A helical minibinder against a TPR repeat protein

A lone phenylalanine stood among the leucines and polar side chains of the binding site on this target, a tetratricopeptide TPR_2 repeat protein from Bacillaceae. The binder was a 72-residue miniprotein of three helices. All structures and effects described here were computed, and none was measured.

Target sequence: MSDREKAQELIYDAFELEGPKRYKLAREALKLNPAHPDGYNILAEEAGSLVEAIALYKQGMELGQQELGEAFFKENKGHFWGLLETRPFMRAKLNYAQANYDLGQLQEAIRHFEELLELNPNDNQGARYSLFIAYLDNNEFVKAKELLDHYDDGTVQTIYNRVLLELLENEFTPLAGKLLKEAQKSNVIDYITGKKKLPAFTPYFYSLGSEEEAINYVQDHLHIWRKIPGISEWLTQSRKKVKS

Starting binder: MSLEEELEEIEEQLKALAVQVNSYVKAIQSASSEEEVDALKADLAAKGIEERTRELFYQAGILKRKIMRRNQ

In silico complex, binder last:
């Protein structure tokens, strides 16, 4: 069994572990294959700062890109996620984009989220959700609208983000009210207004329409909703109209 | 000072912070020991670079929205 195959097995084992042994296996995998992006992805979980995490994600992303090669990118653009050998790199690139967003390096984050969608338009990783948030933070409302229209997938994310986009562009229009009425299938409003307190964490896995879906949405978008003057009052008033 | 001038100043500061962040990223990638990485992290924290970057990012967003609403 080659060093590359042995490193991959150590990475699979590490994914199923928590704590020090997880990180020990990732370091061992990188000794056997210093270019394995998931080795860096796992080590970045322990990073004590965003800048350290960015450095690790970037290293894995760049080494993984070099290993795949320039010709591979040209030949396979648009089809990456179906090619299993790309997935460690795709994870590193997503993590790198997200860490840059978390730090406030918005243009770097947007560039990498957009590139992920070019490499994999089906967006199996859900990069579109993070890209939408970044577009709103950067006031790129045309691009945000185009993204929603292209990926109209019926999730709490897309449904409530149509409300949010109308509010940010045009304020409290009749259209915003209509969109909110159509969106009221979850507890999103209660978490935005503070009627319910957001928990610190939710599971990654949740059903469509679940409370966990609503919590995940609001955890990522609350900072944007709160920038709208009078938003809690408008949401509360609009909710009363729906009940009557 | 105009909202546009205020935003430009913040964006220039964000560019300067991004240069510093990239410098730390390169230094961490080139570090030969855990102790060297820890020293870089301590220096980064002492200078408040991450907190300052996030603060200016949010200020820029507020100013961009104020400019957009004024122009409607």
């Amino acid at each position: 069994m080659s060093d590359r195959e042995k490193a991959q097995e150590l990475i699979y084992d590490a994914f199923e572990l928590e704590g020090p042994k997880r990180y020990k296996l990732a370091r061992e995998a990188l000794k056997l294959n210093p270019a394995h992006p998931d080795g860096y992805n796992i080590l970045a979980e322990e990073a004590g700062s965003l800048v350290e995490a960015i450095a690790l994600y970037k290293q894995g992303m760049e080494l993984g890109q070099q290993e795949l090669g320039e010709a591979f990118f040209k030949e396979n653009k648009g089809h990456f996620w179906g090619l299993l050998e790309t997935r460690p790199f795709m994870r590193a690139k997503l993590n790198y984009a997200q860490a840059n967003y978390d730090l406030g390096q918005l243009q770097e984050a947007i560039r990498h989220f957009e590139e992920l969608l070019e490499l994999n338009p089906n967006d199996n990783q859900g990069a579109r959700y993070s890209l939408f948030i970044a577009y709103l933070d950067n006031n790129e409302f045309v691009k945000a609208k185009e993204l929603l229209d292209h990926y109209d997938d019926g999730t709490v994310q897309t449904i409530y983000n149509r409300v949010l986009l109308e509010l940010l562009e045009n304020e409290f229009t009749p259209l915003a009210g209509k969109l909110l009425k159509e969106a009221q299938k979850s507890n999103v409003i209660d978490y935005i207004t503070g009627k319910k307190k957001l928990p610190a964490f939710t599971p990654y896995f949740y059903s469509l329409g679940s409370e966990e879906e609503a919590i995940n949405y609001v955890q990522d978008h609350l900072h944007i909703w709160r920038k709208i003057p009078g938003i809690s009052e408008w949401l509360t008033q609009s909710r009363k109209k729906v009940k009557s | 000072m105009s909202l546009e001038e205020e935003l430009e100043e913040i964006e220039e500061q964000l560019k300067a912070l991004a240069v510093q962040v990239n410098s730390y990223v390169k230094a961490i990638q080139s570090a030969s020991s855990e102790e060297e990485v820890d020293a870089l992290k301590a220096d980064l924290a002492a200078k408040g670079i991450e907190e300052r970057t996030r603060e200016l990012f949010y200020q820029a967003g507020i100013l961009k929205r104020k400019i957009m609403r004024r122009n409607q």

Initially, the binder's first two helices covered target V51, E52 and A55, while its third ran from target S49 past L103 and D137 to the phenylalanine, F141. Every replacement was made in the binder, and each variant was built on and compared with the best design so far.

The first variant combined V25M and M68K, and predicted binding was sharply reduced. Binder V25 had rested on target A55, and M68 on target F141. The model found no reliable placement for the variant, so either extra length at 25 or charge at 68 could have been responsible.

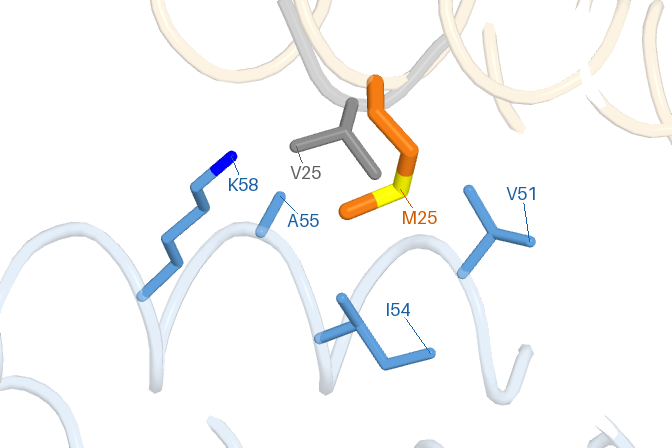
V25M overlaid on the earlier pose near target V51, I54, A55 and K58, with the old side chain gray, the new one orange and target residues blue. Only one of the repeated predictions is pictured each time, with dashes for its possible hydrogen bonds; some don't hold up in repeat predictions, and the text doesn't count them.

With Q29N and E50N, the modelled interaction became much weaker. Binder Q29 had hydrogen-bonded to the backbone of target A55, and E50 to target S49 and the backbone of L50 and V51. Shorter side chains might have missed these partners, but no dependable pose emerged to show it.

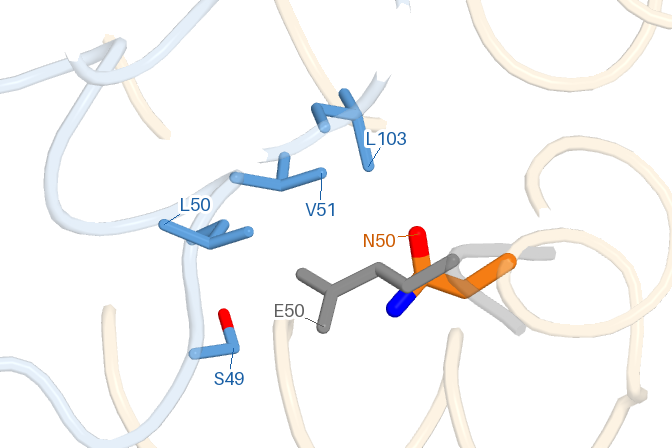
E50N overlaid on the earlier pose beside target S49, L50, V51 and L103.

K64H was predicted to weaken binding greatly. On the third helix, the lysine's hydrogen bond to target N138 gave way to a histidine bond with N139, and binder R65 lost its bond to the backbone of target L168. A short, largely uncharged ring seemed a poor substitute for a long basic chain.

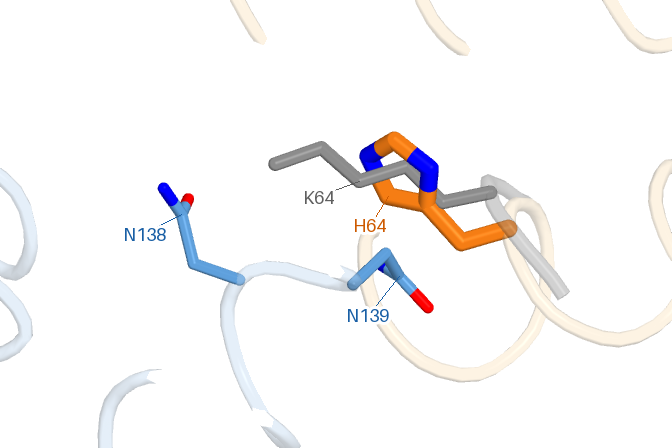
K64H with target N138 and N139.

M68F was expected to be a far stronger binder and became the best design so far. Near the end of the third helix, the phenylalanine kept methionine's contact with target F141 and also reached E169. A rigid aromatic ring probably covered this surface better than a flexible chain.

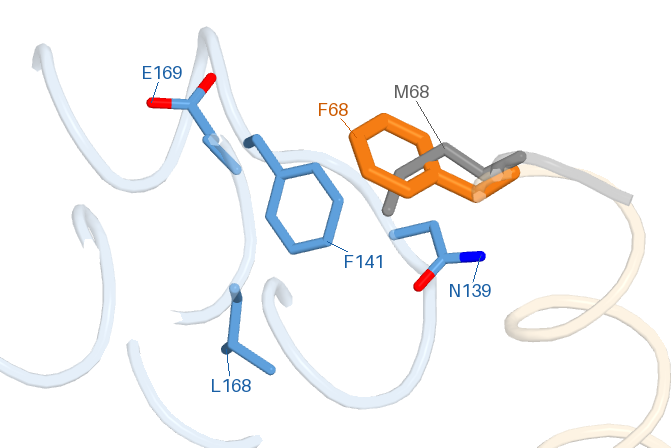
M68F with target N139, F141, L168 and E169.

G61I was much less likely to bind, by the model. The glycine, midway along the third helix, had made no lasting target contact, and the variant could not be placed with confidence. A branched side chain may have intruded where the helix needed to lie close.

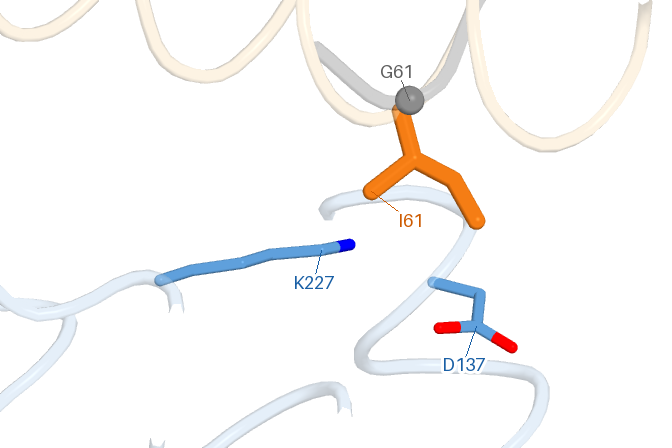
G61I overlaid on the earlier pose near target D137 and K227.

Y24W with I28K brought a large reduction in predicted binding. On the first helix, Y24 had only grazed target V51, while I28 lay against target E52 and A55. Without a credible pose, the bulkier ring and the loss of hydrophobic packing remained equally plausible causes.

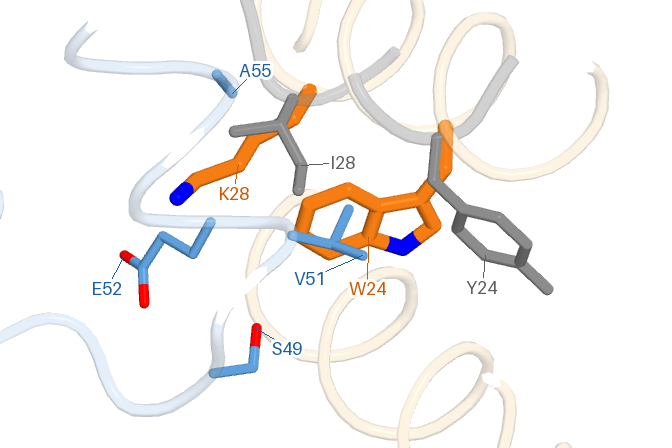
Y24W and I28K overlaid on the earlier pose near target S49, V51, E52 and A55.

The modelled interaction was far weaker after F57K. The ring, on the third helix, had covered target G104, L106 and D137, and the lysine variant had no trustworthy pose. Although an aspartate was nearby, this patch apparently needed a broad nonpolar face more than an opposite charge.

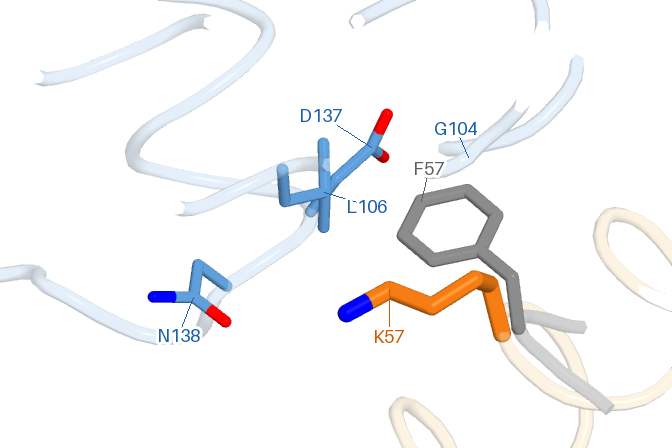
F57K with target G104, L106, D137 and N138.

K64R and R65Y together improved predicted binding, and both were carried forward. R64 hydrogen-bonded to the backbone of target D137, where lysine had bonded to N138. Y65 retained the bond to the backbone of target L168 and added packing against F141 and K227. Elsewhere, binder R54 gained backbone partners in target D102 and L103. This variant alone could not divide the credit.

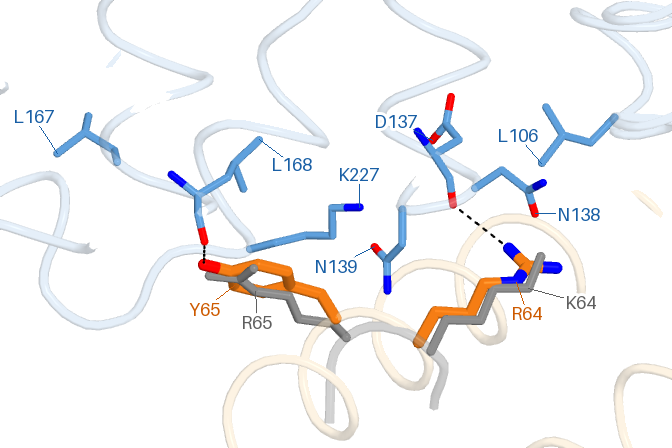
K64R and R65Y with target D137, N138, N139, L167, L168 and K227.

V25D was expected to be a much weaker binder. The valine's contact with target A55 had been nonpolar, and the model could not settle on a complex for the aspartate. Burying a carboxylate against a methyl group would presumably cost hydration with nothing in return.

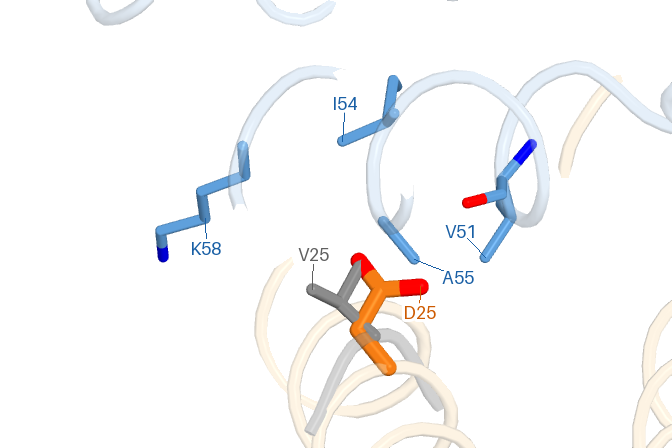
V25D overlaid on the earlier pose near target V51, I54, A55 and K58.

E50L was predicted to weaken binding severely. Leucine lost the glutamate's hydrogen bonds to target S49, L50 and V51 and only brushed L50, V51 and L103; binder V21, Q29 and T53 lost contacts too. Despite its greasy neighbours, this position seemed to need an acceptor for the backbone amides exposed at the start of a target helix.

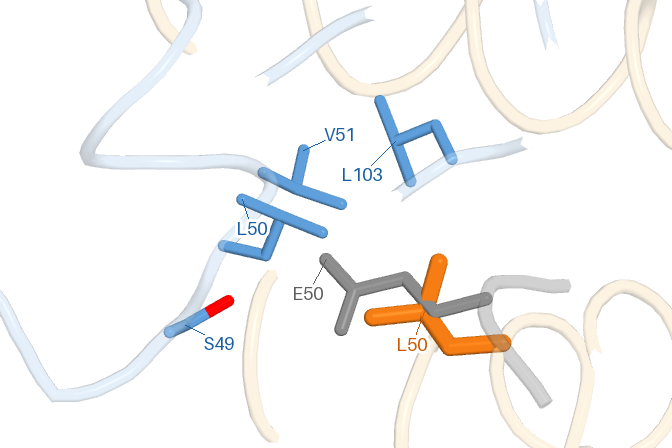
E50L with target S49, L50, V51 and L103.

The reversion R64K left predicted binding essentially unchanged, and R64 stayed. Lysine resumed its hydrogen bond to target N138 in place of arginine's bond to the D137 backbone. Either long basic residue served, which pointed to Y65 as the source of the earlier paired gain.

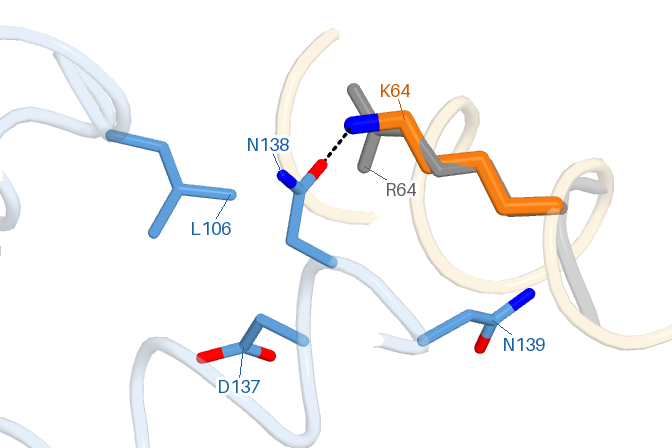
R64K with target L106, D137, N138 and N139.

V21T with Y65R made the design far less likely to bind, by the model. On the first helix, threonine kept valine's contact with target V51 but lost L103. Arginine still bonded to the target L168 backbone but gave up F141 and K227. Both replacements shed packing, so both may have contributed.

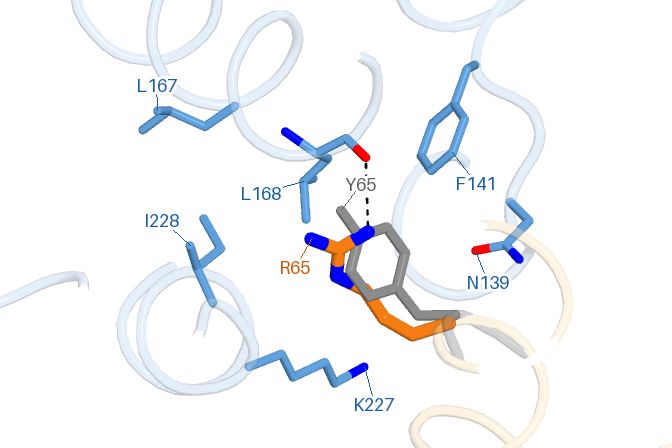
Y65R with target F141, L167, L168 and K227.

When E50V and R54L were combined, the modelled interaction grew much weaker. Neither new side chain could hydrogen-bond as E50 had around target S49, or as R54 had with the target D102 backbone. No reliable pose resulted, and since losing E50 alone had been costly, little could be concluded about R54.

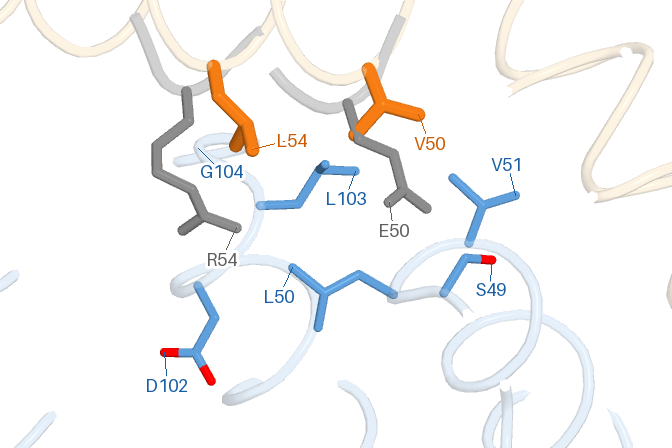
E50V and R54L overlaid on the earlier pose near target S49, L50, V51, D102 and L103.

Predicted binding also fell steeply with E50R and T53D. Arginine put a hydrogen-bond donor where glutamate had met target backbone amides, and aspartate put charge where threonine had touched target L103 and G104. Either mismatch might explain why the complex was left uncertain.

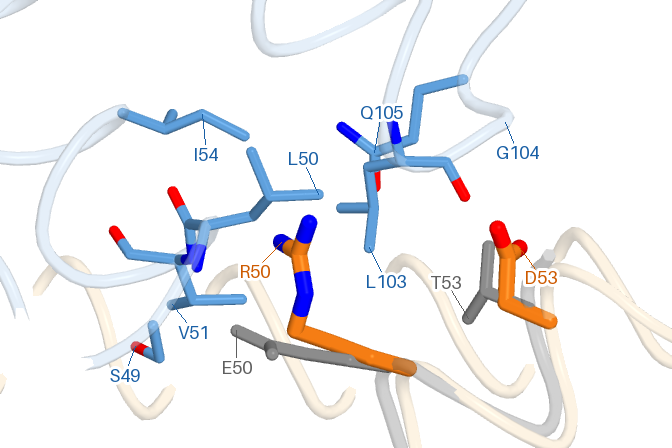
E50R and T53D overlaid on the earlier pose near target S49, L50, V51, L103 and G104.

Y58A made no appreciable difference to predicted binding and was not kept. The third helix lost the tyrosine's contact with target H223, as well as that of binder I62 with target K227. These contacts were evidently dispensable.

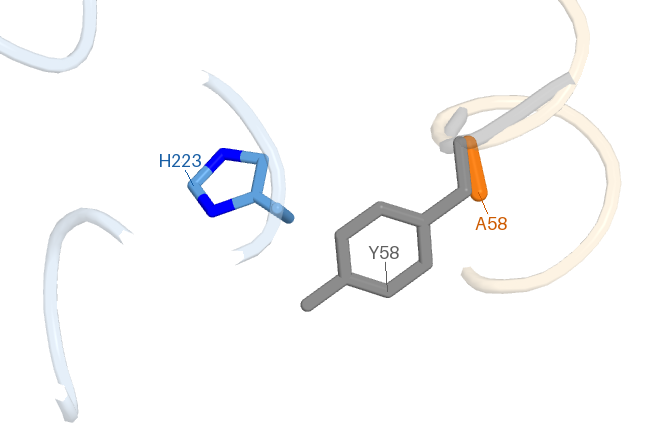
Y58A with target H223.

F57K paired with Y65R was expected to be a far weaker binder. The pair removed the rings lying on target Y101, G104, L106 and D137 and on F141, L168 and K227, leaving no convincing pose. The earlier result for F57K alone suggested that it could account for the loss.

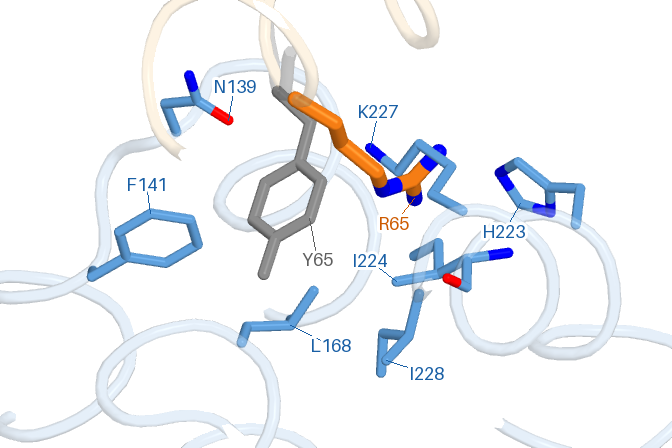
Y65R overlaid on the earlier pose near target F141, L168, H223 and K227.

With A18Q, predicted binding stayed about the same, and alanine was retained. Both residues merely skimmed target Q105 from the first helix, so the added amide apparently found no useful partner.

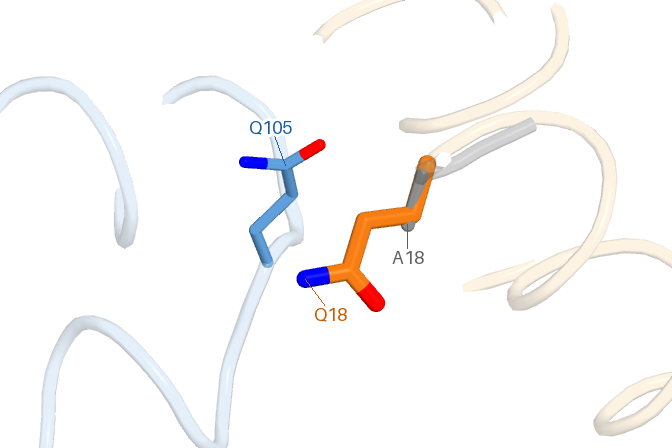
A18Q with target Q105.

Y65I left the modelled interaction about as strong as before and was not adopted. Isoleucine still lay against target F141, L168 and K227 but lacked the hydrogen bond to the L168 backbone, while binder R69 and Q72 found new backbone partners. Nonpolar packing thus seemed to matter more here than aromaticity or that bond.

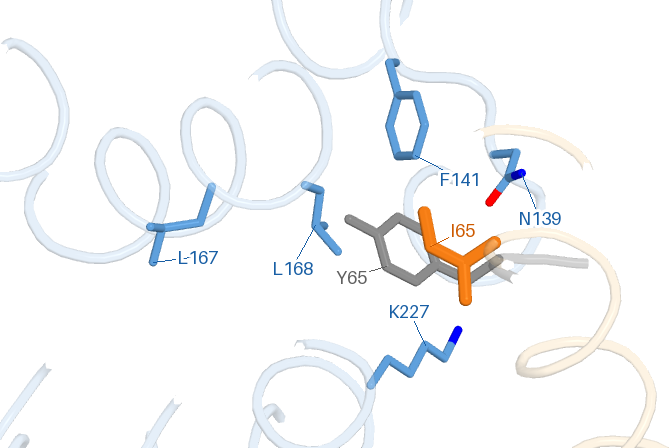
Y65I with target N139, F141, L167, L168 and K227.

The best design overall carried K64R, R65Y and M68F. It was predicted to bind far more strongly than the starting binder, with a confidently modelled interface.

Final binder: MSLEEELEEIEEQLKALAVQVNSYVKAIQSASSEEEVDALKADLAAKGIEERTRELFYQAGILRYKIFRRNQ

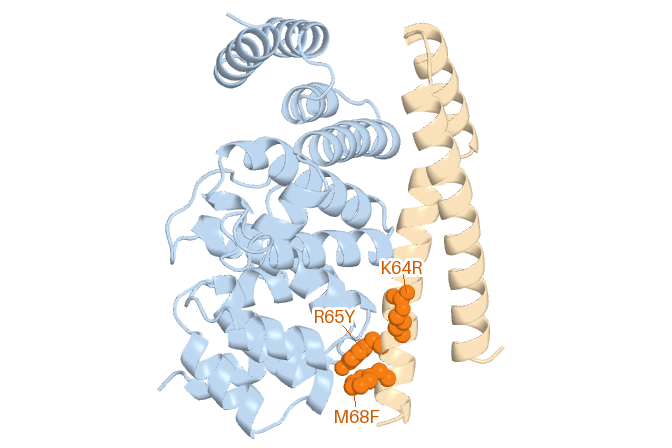
The final complex, with the target pale blue, the binder pale orange and the side chains that differ from the start as orange spheres.

The predictions favored a binder with a polar anchor at one end of its third helix and hydrophobic cover at the other. The anchor was glutamate at binder position 50, facing target S49 and the L50 and V51 backbone. The cover over target F141 came from phenylalanine at 68 and tyrosine or isoleucine at 65. Between them, the model preferred phenylalanine at 57 against target G104 and L106, glycine at 61, and lysine or arginine at 64 near target N138. On the first helix, it favored valine at 25 against target A55, while positions 18 and 58 tolerated the changes tried. The clearest things to avoid were charge at 25 or 57, bulk at 61, histidine at 64 and loss of the carboxylate at 50.